Antibody mutations against a bacterial toxin

The target is the cytotoxic translational repressor of a bacterial toxin-antitoxin stability system. Its site is largely helical, with contributions from strands and loops.

Target sequence: MTREFVILPEFEKSWNKMGLTAENLRELEIYLCLHPENGDVVPGTGGLRKLRWSAQGKGKRGGARVIYVDFAYYEKIYLLGVYPKSVKINLSETEKAEIKRLIKILEQELKNK

Starting antibody Fv: VH: QVQLQESGPGLVKPSETLSLTCTVSGFLAVLNTVHWVRQAPGKGLEWLGVIQLFFVPNYNTPFTSRLTISVDTSKNQFSLKLSSVTAADTAVYYCAREDYSGLKHWGQGTLVTVSS VL: EIVLTQSPDFQSVTPKEKVTITCRASQSVRSWLHWYQQKPDQSPKLLIKHASQLVSGIPSRFSGSGSGTDFTLTINSLEAEDAATYYCQQDFTLLSTFGQGTKLEIK

A model of the two together, with the target as the first chain:
Amino acid sequence: MTREFVILPEFEKSWNKMGLTAENLRELEIYLCLHPENGDVVPGTGGLRKLRWSAQGKGKRGGARVIYVDFAYYEKIYLLGVYPKSVKINLSETEKAEIKRLIKILEQELKNK
Amino acid sequence: QVQLQESGPGLVKPSETLSLTCTVSGFLAVLNTVHWVRQAPGKGLEWLGVIQLFFVPNYNTPFTSRLTISVDTSKNQFSLKLSSVTAADTAVYYCAREDYSGLKHWGQGTLVTVSS
Amino acid sequence: EIVLTQSPDFQSVTPKEKVTITCRASQSVRSWLHWYQQKPDQSPKLLIKHASQLVSGIPSRFSGSGSGTDFTLTINSLEAEDAATYYCQQDFTLLSTFGQGTKLEIK
């Protein structure tokens, strides 16, 4: 199973600030290539997924919540955001609707290519 | 071509709300992080706040009760509202796009004067 | 809040001299420290990002160094056009801050 990863700058910045490495990112990418549907779908967002993930060799500090979208038809995963396990994000219905619009915009860009 | 342009009224009365728009092109507002920075005449740069992906705003501490930063994805625009303004809020207001590290792209700035 | 303190506040310099401006953070920002140039009536211009990375299109006479709490902007051979105010900025935390600025004038 193959996927191409589109990594947003905000994801990369947060990843670095959490002390996670390029090798840790490759571990996440391999995991998502094998298990693209393991993240929980956030209802009302049109496909936003939240994944609880731990980097190997990082112990407690390797825990992360990964925010992504899998466009399976295009074989692409967008890595949108990441935050420590201790951070909780609860999205309002208005925020979910805006995320749904974001996902439509991303999908439309894929269609135009 | 990444471009940002601030717009809004140049004069605001004390106690009213200052309202600015940052119109962007060459990138999607919803996929990017934009910061607001101001500069009072003859003074240094003051960071006001940011709105991050997933619509989470973060504000400089003195402004947490007065400042609202938002994004309108359909208009490709960012907005700033600062309530209860005084003469101390007279400044040039900038929006600036973050480029992974640092603020690479800046608008030209718009002067807002708070005066009776 | 991470306070950035620049030194000096003001410096009058001769063309072709080496100029050093420092920025000290009240706590570690690792390498999340950026340098800007601002000329009168202009928007700030990013010179150096992430402590030491020269931005595309910026002259090679500009360089940055440091990590943690102590950072330096260097202009190796000052040119007249470098007369400006220089700011450091950290964005390691979500509450970003700027230094107070360093004004350079040409003698």

Numbering runs sequentially along each chain. All structures and binding effects here are predicted rather than measured.

1. Problem: Characterise the outcome of heavy-chain Q52H+L53F+Y100M with light-chain W32S. On the target, Gln52 hydrogen-bonds to Glu10, Leu53 grazes a leucine cluster, Tyr100 lies against Glu12 and Lys13, and Trp32 covers Lys13, Asn16 and Lys17. Solution: Predicted binding is severely impaired, so the starting design remains the incumbent. No reliable pose emerges, but losing both aromatic rings plausibly uncovers the target helix.

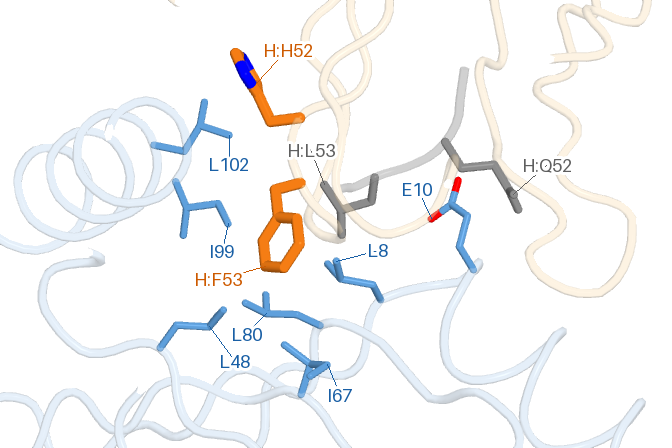
Heavy-chain Q52H+L53F near target Glu10 and Leu80, with old side chains gray, new ones orange and target residues blue. Here and below, any dashes link polar atoms that lie close in one sampled model; only those that persist from model to model count as bonds in the text.

2. Problem: Take heavy-chain L31E+F55R with light-chain F92Y+L94N. Leu31 touches target Leu102, Phe55 target Glu95 and Glu98, and Phe92 target Lys17; Leu94 has no lasting partner. Claim: this mutant is predicted to beat the incumbent. Agree or disagree? Solution: Disagree; modelled binding is worse. Glu31 meets target Leu106, Arg55 and Asn94 hold nothing steadily, and Tyr92 keeps only a backbone hydrogen bond. Lost packing and a charge among leucines may outweigh gains elsewhere, including a salt bridge from light-chain Asp91 to target Lys13.

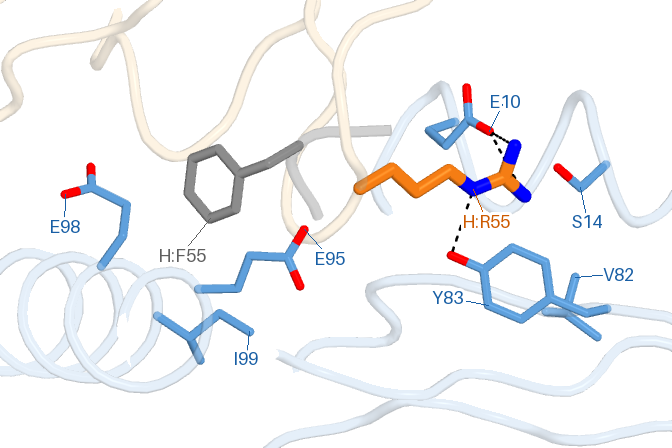
Heavy-chain F55R near target Tyr83, Glu95 and Glu98.

3. Problem: Explain what heavy-chain F55V+E98D does to binding. Phe55 rests on target Glu95 and Glu98, while heavy-chain Glu98 salt-bridges target Lys13 near the like-charged Glu10. Solution: Predicted binding is about unchanged, and the incumbent stays. Val55 meets target Tyr83 and Val87, Asp98 keeps the bridge without crowding Glu10, and light-chain Asp91 also pairs with Lys13. Better electrostatics may offset the lost ring.

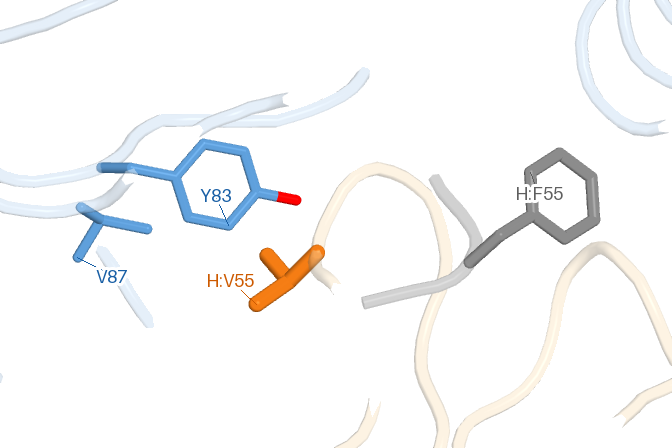
Heavy-chain F55V beside target Tyr83 and Val87, with the old binder laid onto the new pose.

4. Problem: Does light-chain W32Q+D91W leave affinity intact? Trp32 packs along the target helix and hydrogen-bonds to its Asn16; the Asp91 backbone bonds to target Lys17. Solution: No, predicted affinity drops sharply, and the binding geometry is uncertain. Glutamine probably cannot replace the broad indole, and a bulky residue 91 may crowd its neighbours.

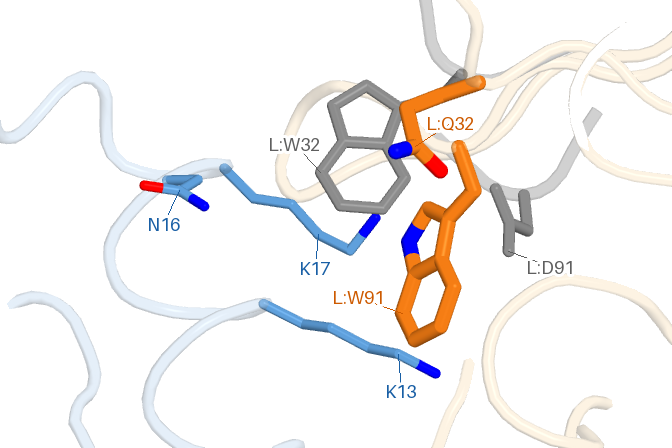
Light-chain W32Q+D91W beside target Lys13, Asn16 and Lys17.

5. Problem: What does heavy-chain F54Y+F55M with light-chain W32L+F92H do to affinity? Phe54 nestles among target Leu48, Ile67, Leu80 and Ile99, Phe55 lies on target glutamates, and Trp32 and Phe92 share target Lys17. Solution: It greatly reduces computed affinity, leaving no trustworthy pose. A hydroxyl in a greasy pocket could be costly, as could reduced aromatic packing.

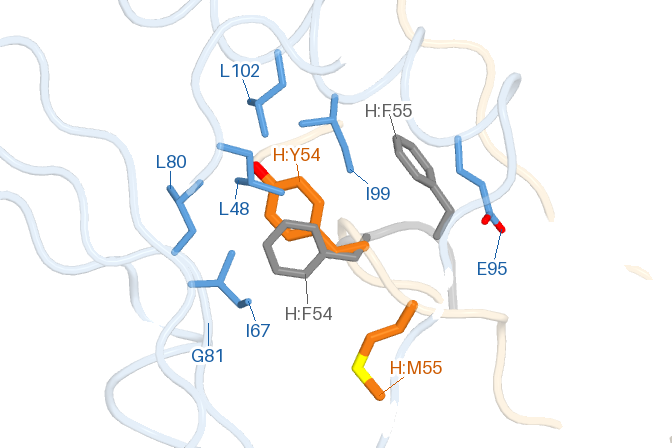
Heavy-chain F54Y+F55M, laid onto the earlier pose, near target Leu48, Ile67 and Glu95.

6. Problem: Consider heavy-chain Y100E with light-chain R30E+W32D+F92D. Arg30 hydrogen-bonds to target Asn16, and the aromatics line the target helix from Glu12 to Lys17. Claim: mutant and incumbent are predicted to bind about equally. True or false? Solution: False; modelled binding is far worse. The new contacts cannot be assigned, but acids apparently make poor substitutes here, despite the nearby lysines.

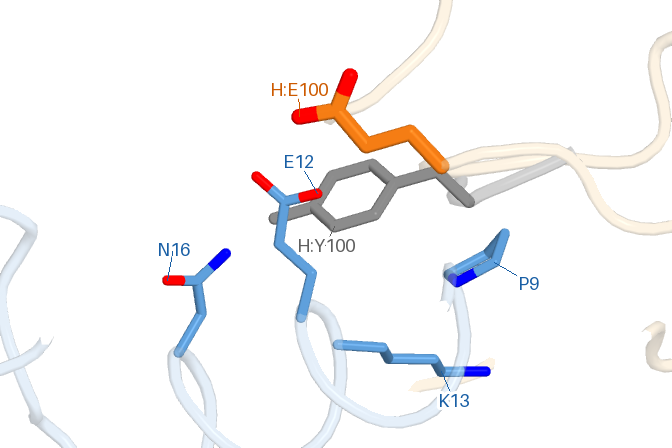
Heavy-chain Y100E near target Pro9, Glu12 and Lys13.

7. Problem: Characterise the outcome of heavy-chain L28Y+V30Y with light-chain R30Y+F92E. On the target, Leu28 brushes Ile105 and Glu109, Val30 touches Leu102, Arg30 bonds to Asn16, and Phe92 meets Lys17. Solution: Predicted binding is badly impaired, with no dependable placement. The heavy-chain tyrosines may be too large, or the lost light-chain contacts may matter.

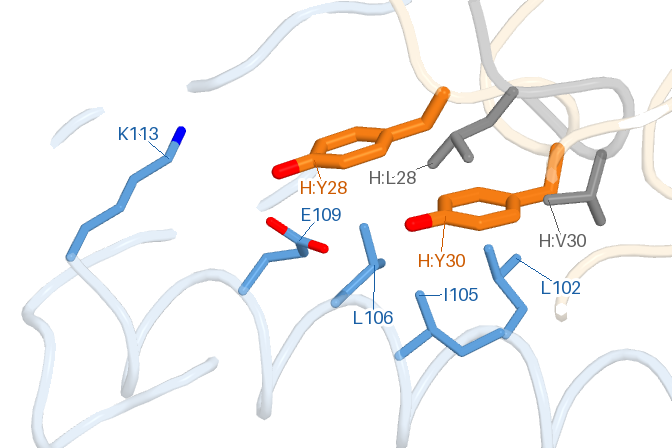
Heavy-chain L28Y+V30Y near target Leu102, Ile105 and Glu109.

8. Problem: Heavy-chain L28M+F55Y with light-chain R30E+W32L alters a glancing contact with target Ile105, packing on the target glutamates, and both hydrogen-bond partners of target Asn16. Claim: predicted binding improves. Agree or disagree? Solution: Disagree; it is computed to be much weaker. No clear pose results, though leaving Asn16 unsatisfied is a reasonable suspect.

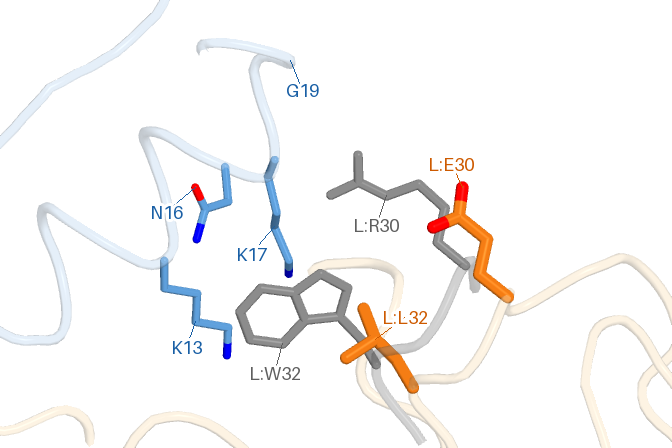
Light-chain R30E+W32L beside target Lys13, Asn16 and Lys17.

9. Problem: Explain what heavy-chain V30L+F54L+Y100N with light-chain W32H does. Val30 touches target Leu102, Phe54 fills the hydrophobic pocket, and Tyr100 and Trp32 both contact target Lys13. Solution: It strongly impairs predicted binding, and the pose is unresolved. Smaller, more polar residues around Lys13 may provide too little packing surface.

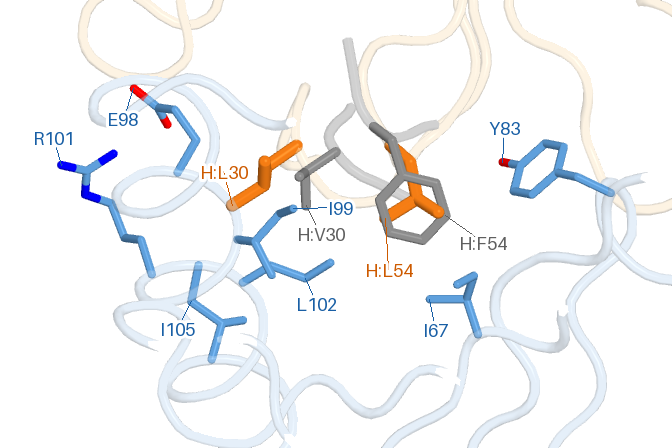
Heavy-chain V30L+F54L near target Ile67, Ile99 and Leu102.

10. Problem: Does light-chain W32D+D91E preserve affinity? Both original residues engage target Lys17, Trp32 by packing and Asp91 through its backbone. Solution: No, expected affinity falls steeply, without a credible pose. Since D91E is conservative, the lost indole is the likelier cause, although neither mutation is tested alone.

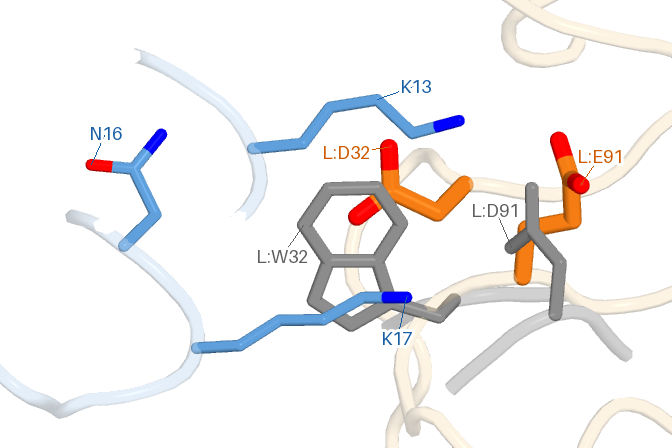
Light-chain W32D+D91E beside target Lys13, Asn16 and Lys17.

11. Problem: A basic question: what does heavy-chain F54L+F55R with light-chain W32Y+F92Y do to affinity? The original heavy-chain pair contacts the target's pocket and glutamates; the light-chain pair covers its Lys17. Solution: It lowers predicted affinity drastically, and no contacts can be trusted. Perhaps even tyrosine cannot replace tryptophan, though F55R, also present in mutant 2, may contribute.

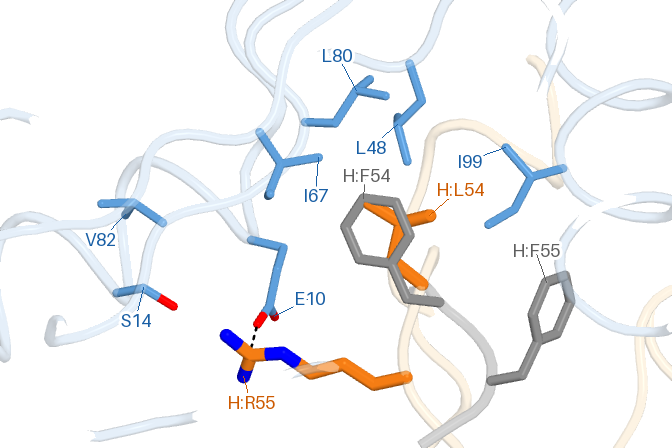
Heavy-chain F54L+F55R near target Glu10, Leu48 and Ile67.

12. Problem: Take heavy-chain L31I+Q52R+F54L with light-chain L94D. Leu31 touches target Leu102, Gln52 bonds to target Glu10, Phe54 occupies the pocket, and Leu94 lacks a stable partner. Claim: predicted binding stays about equal. True or false? Solution: False; this mutant is predicted to bind better and becomes the incumbent. Arg52 packs against and salt-bridges Glu10, despite lying near target Lys13, which gains a bridge to light-chain Asp91. Ile31 retains Leu102, Leu54 contacts target Leu48, Ile67 and Ile99, and Asp94 remains unengaged. Added charge pairing with largely preserved packing may explain the gain, but no mutation earns sole credit.

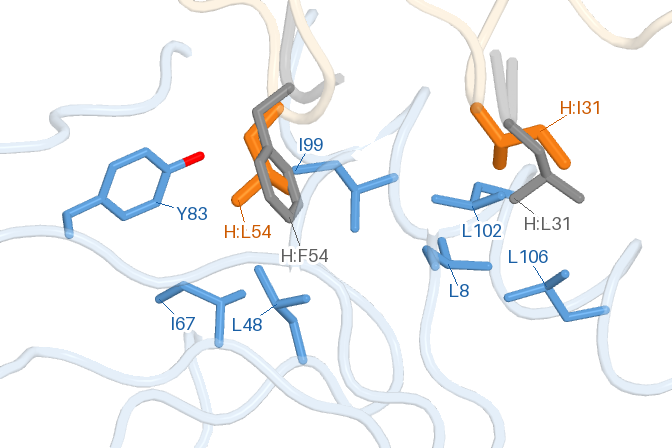
Heavy-chain L31I+F54L among target Leu48, Ile67, Ile99 and Leu102.

13. Problem: Characterise the outcome of heavy-chain K104D with light-chain F92Y. In the new incumbent, Lys104 makes no persistent target contact, and Phe92 only bonds to target Lys17 through its backbone. Solution: Predicted binding is essentially unchanged, so neither mutation is kept. Asp104 also finds no partner and Tyr92 preserves the bond, which probably explains the tie.

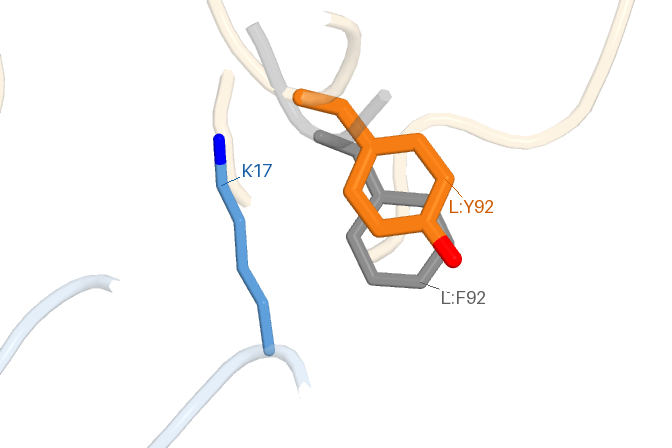
Light-chain F92Y beside target Lys17.

14. Problem: Consider heavy-chain V30E+L53I with light-chain W32N+F92Q. Val30 and Leu53 rest on target Leu102 and Leu80 respectively; Trp32 and Phe92 meet target Lys17. Claim: this mutant is the better predicted binder. Agree or disagree? Solution: Disagree; computed binding is far worse, with no settled pose. Charge beside Leu102 and loss of the indole are both plausible causes.

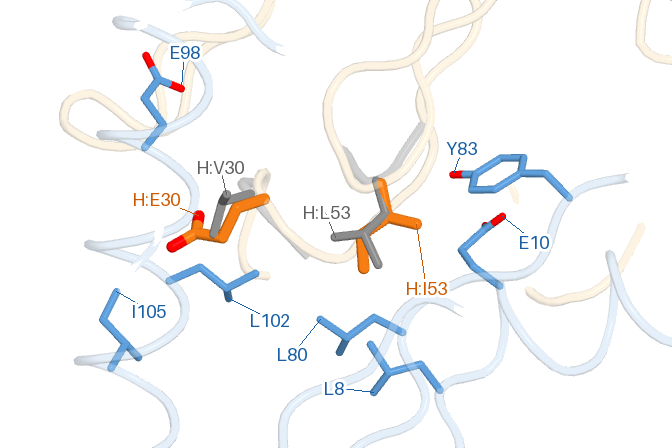
Heavy-chain V30E+L53I near target Leu80 and Leu102.

15. Problem: Explain what heavy-chain V30G with light-chain F92Y does. Val30 packs against target Leu102, and the Phe92 backbone bonds to target Lys17. Solution: It enhances predicted binding, and both mutations are kept. Gly30 only skims Leu102, Tyr92 retains the bond, and heavy-chain framework Thr73 gains a backbone hydrogen bond to target Glu98. Glycine may let the heavy chain settle closer. Mutant 13 suggests that F92Y does little, without isolating it.

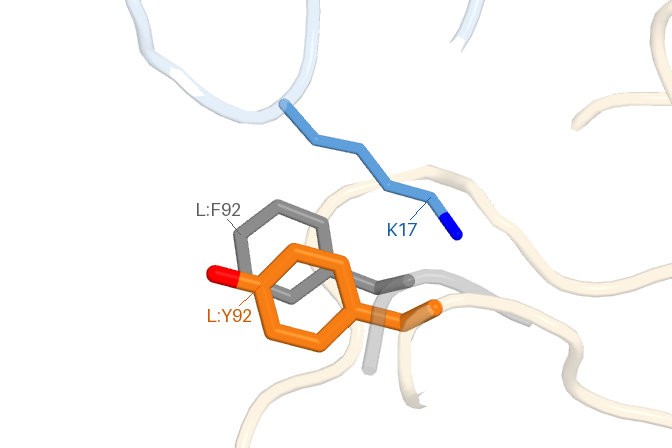
Light-chain F92Y next to target Lys17.

The best design is mutant 15, predicted to bind far better than the start, with moderate confidence in its interface. It carries heavy-chain V30G+L31I+Q52R+F54L and light-chain F92Y+L94D.

Final sequence: VH: QVQLQESGPGLVKPSETLSLTCTVSGFLAGINTVHWVRQAPGKGLEWLGVIRLLFVPNYNTPFTSRLTISVDTSKNQFSLKLSSVTAADTAVYYCAREDYSGLKHWGQGTLVTVSS VL: EIVLTQSPDFQSVTPKEKVTITCRASQSVRSWLHWYQQKPDQSPKLLIKHASQLVSGIPSRFSGSGSGTDFTLTINSLEAEDAATYYCQQDYTDLSTFGQGTKLEIK

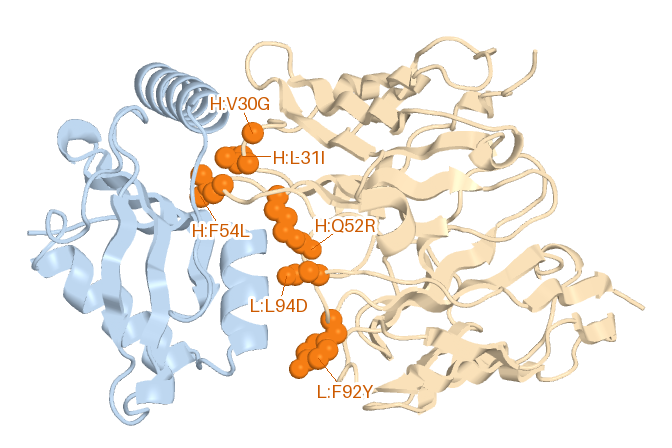
The final complex, with the target pale blue, the binder pale orange and side chains that differ from the start as orange spheres.

What, then, does this target want? The predictions favour broad aromatics along its Glu12 to Lys17 stretch: light-chain Trp32 and heavy-chain Tyr100. Every mutant replacing Trp32 fares far worse, although each carries other mutations too. They also favour well-placed polar partners: heavy-chain Arg52 and Thr33 for target Glu10, heavy-chain Glu98 and light-chain Asp91 for target Lys13, and light-chain Arg30 for target Asn16.

On the hydrophobic patch, they favour aliphatic residues at heavy-chain 31, 53 and 54, with glycine accepted at 30. Light-chain 92 accepts phenylalanine or tyrosine. They caution against acids facing the target's leucines, extra bulk at heavy-chain 28 and 30, arginine at heavy-chain 55, and trading aromatic packing for charge merely because lysines are nearby.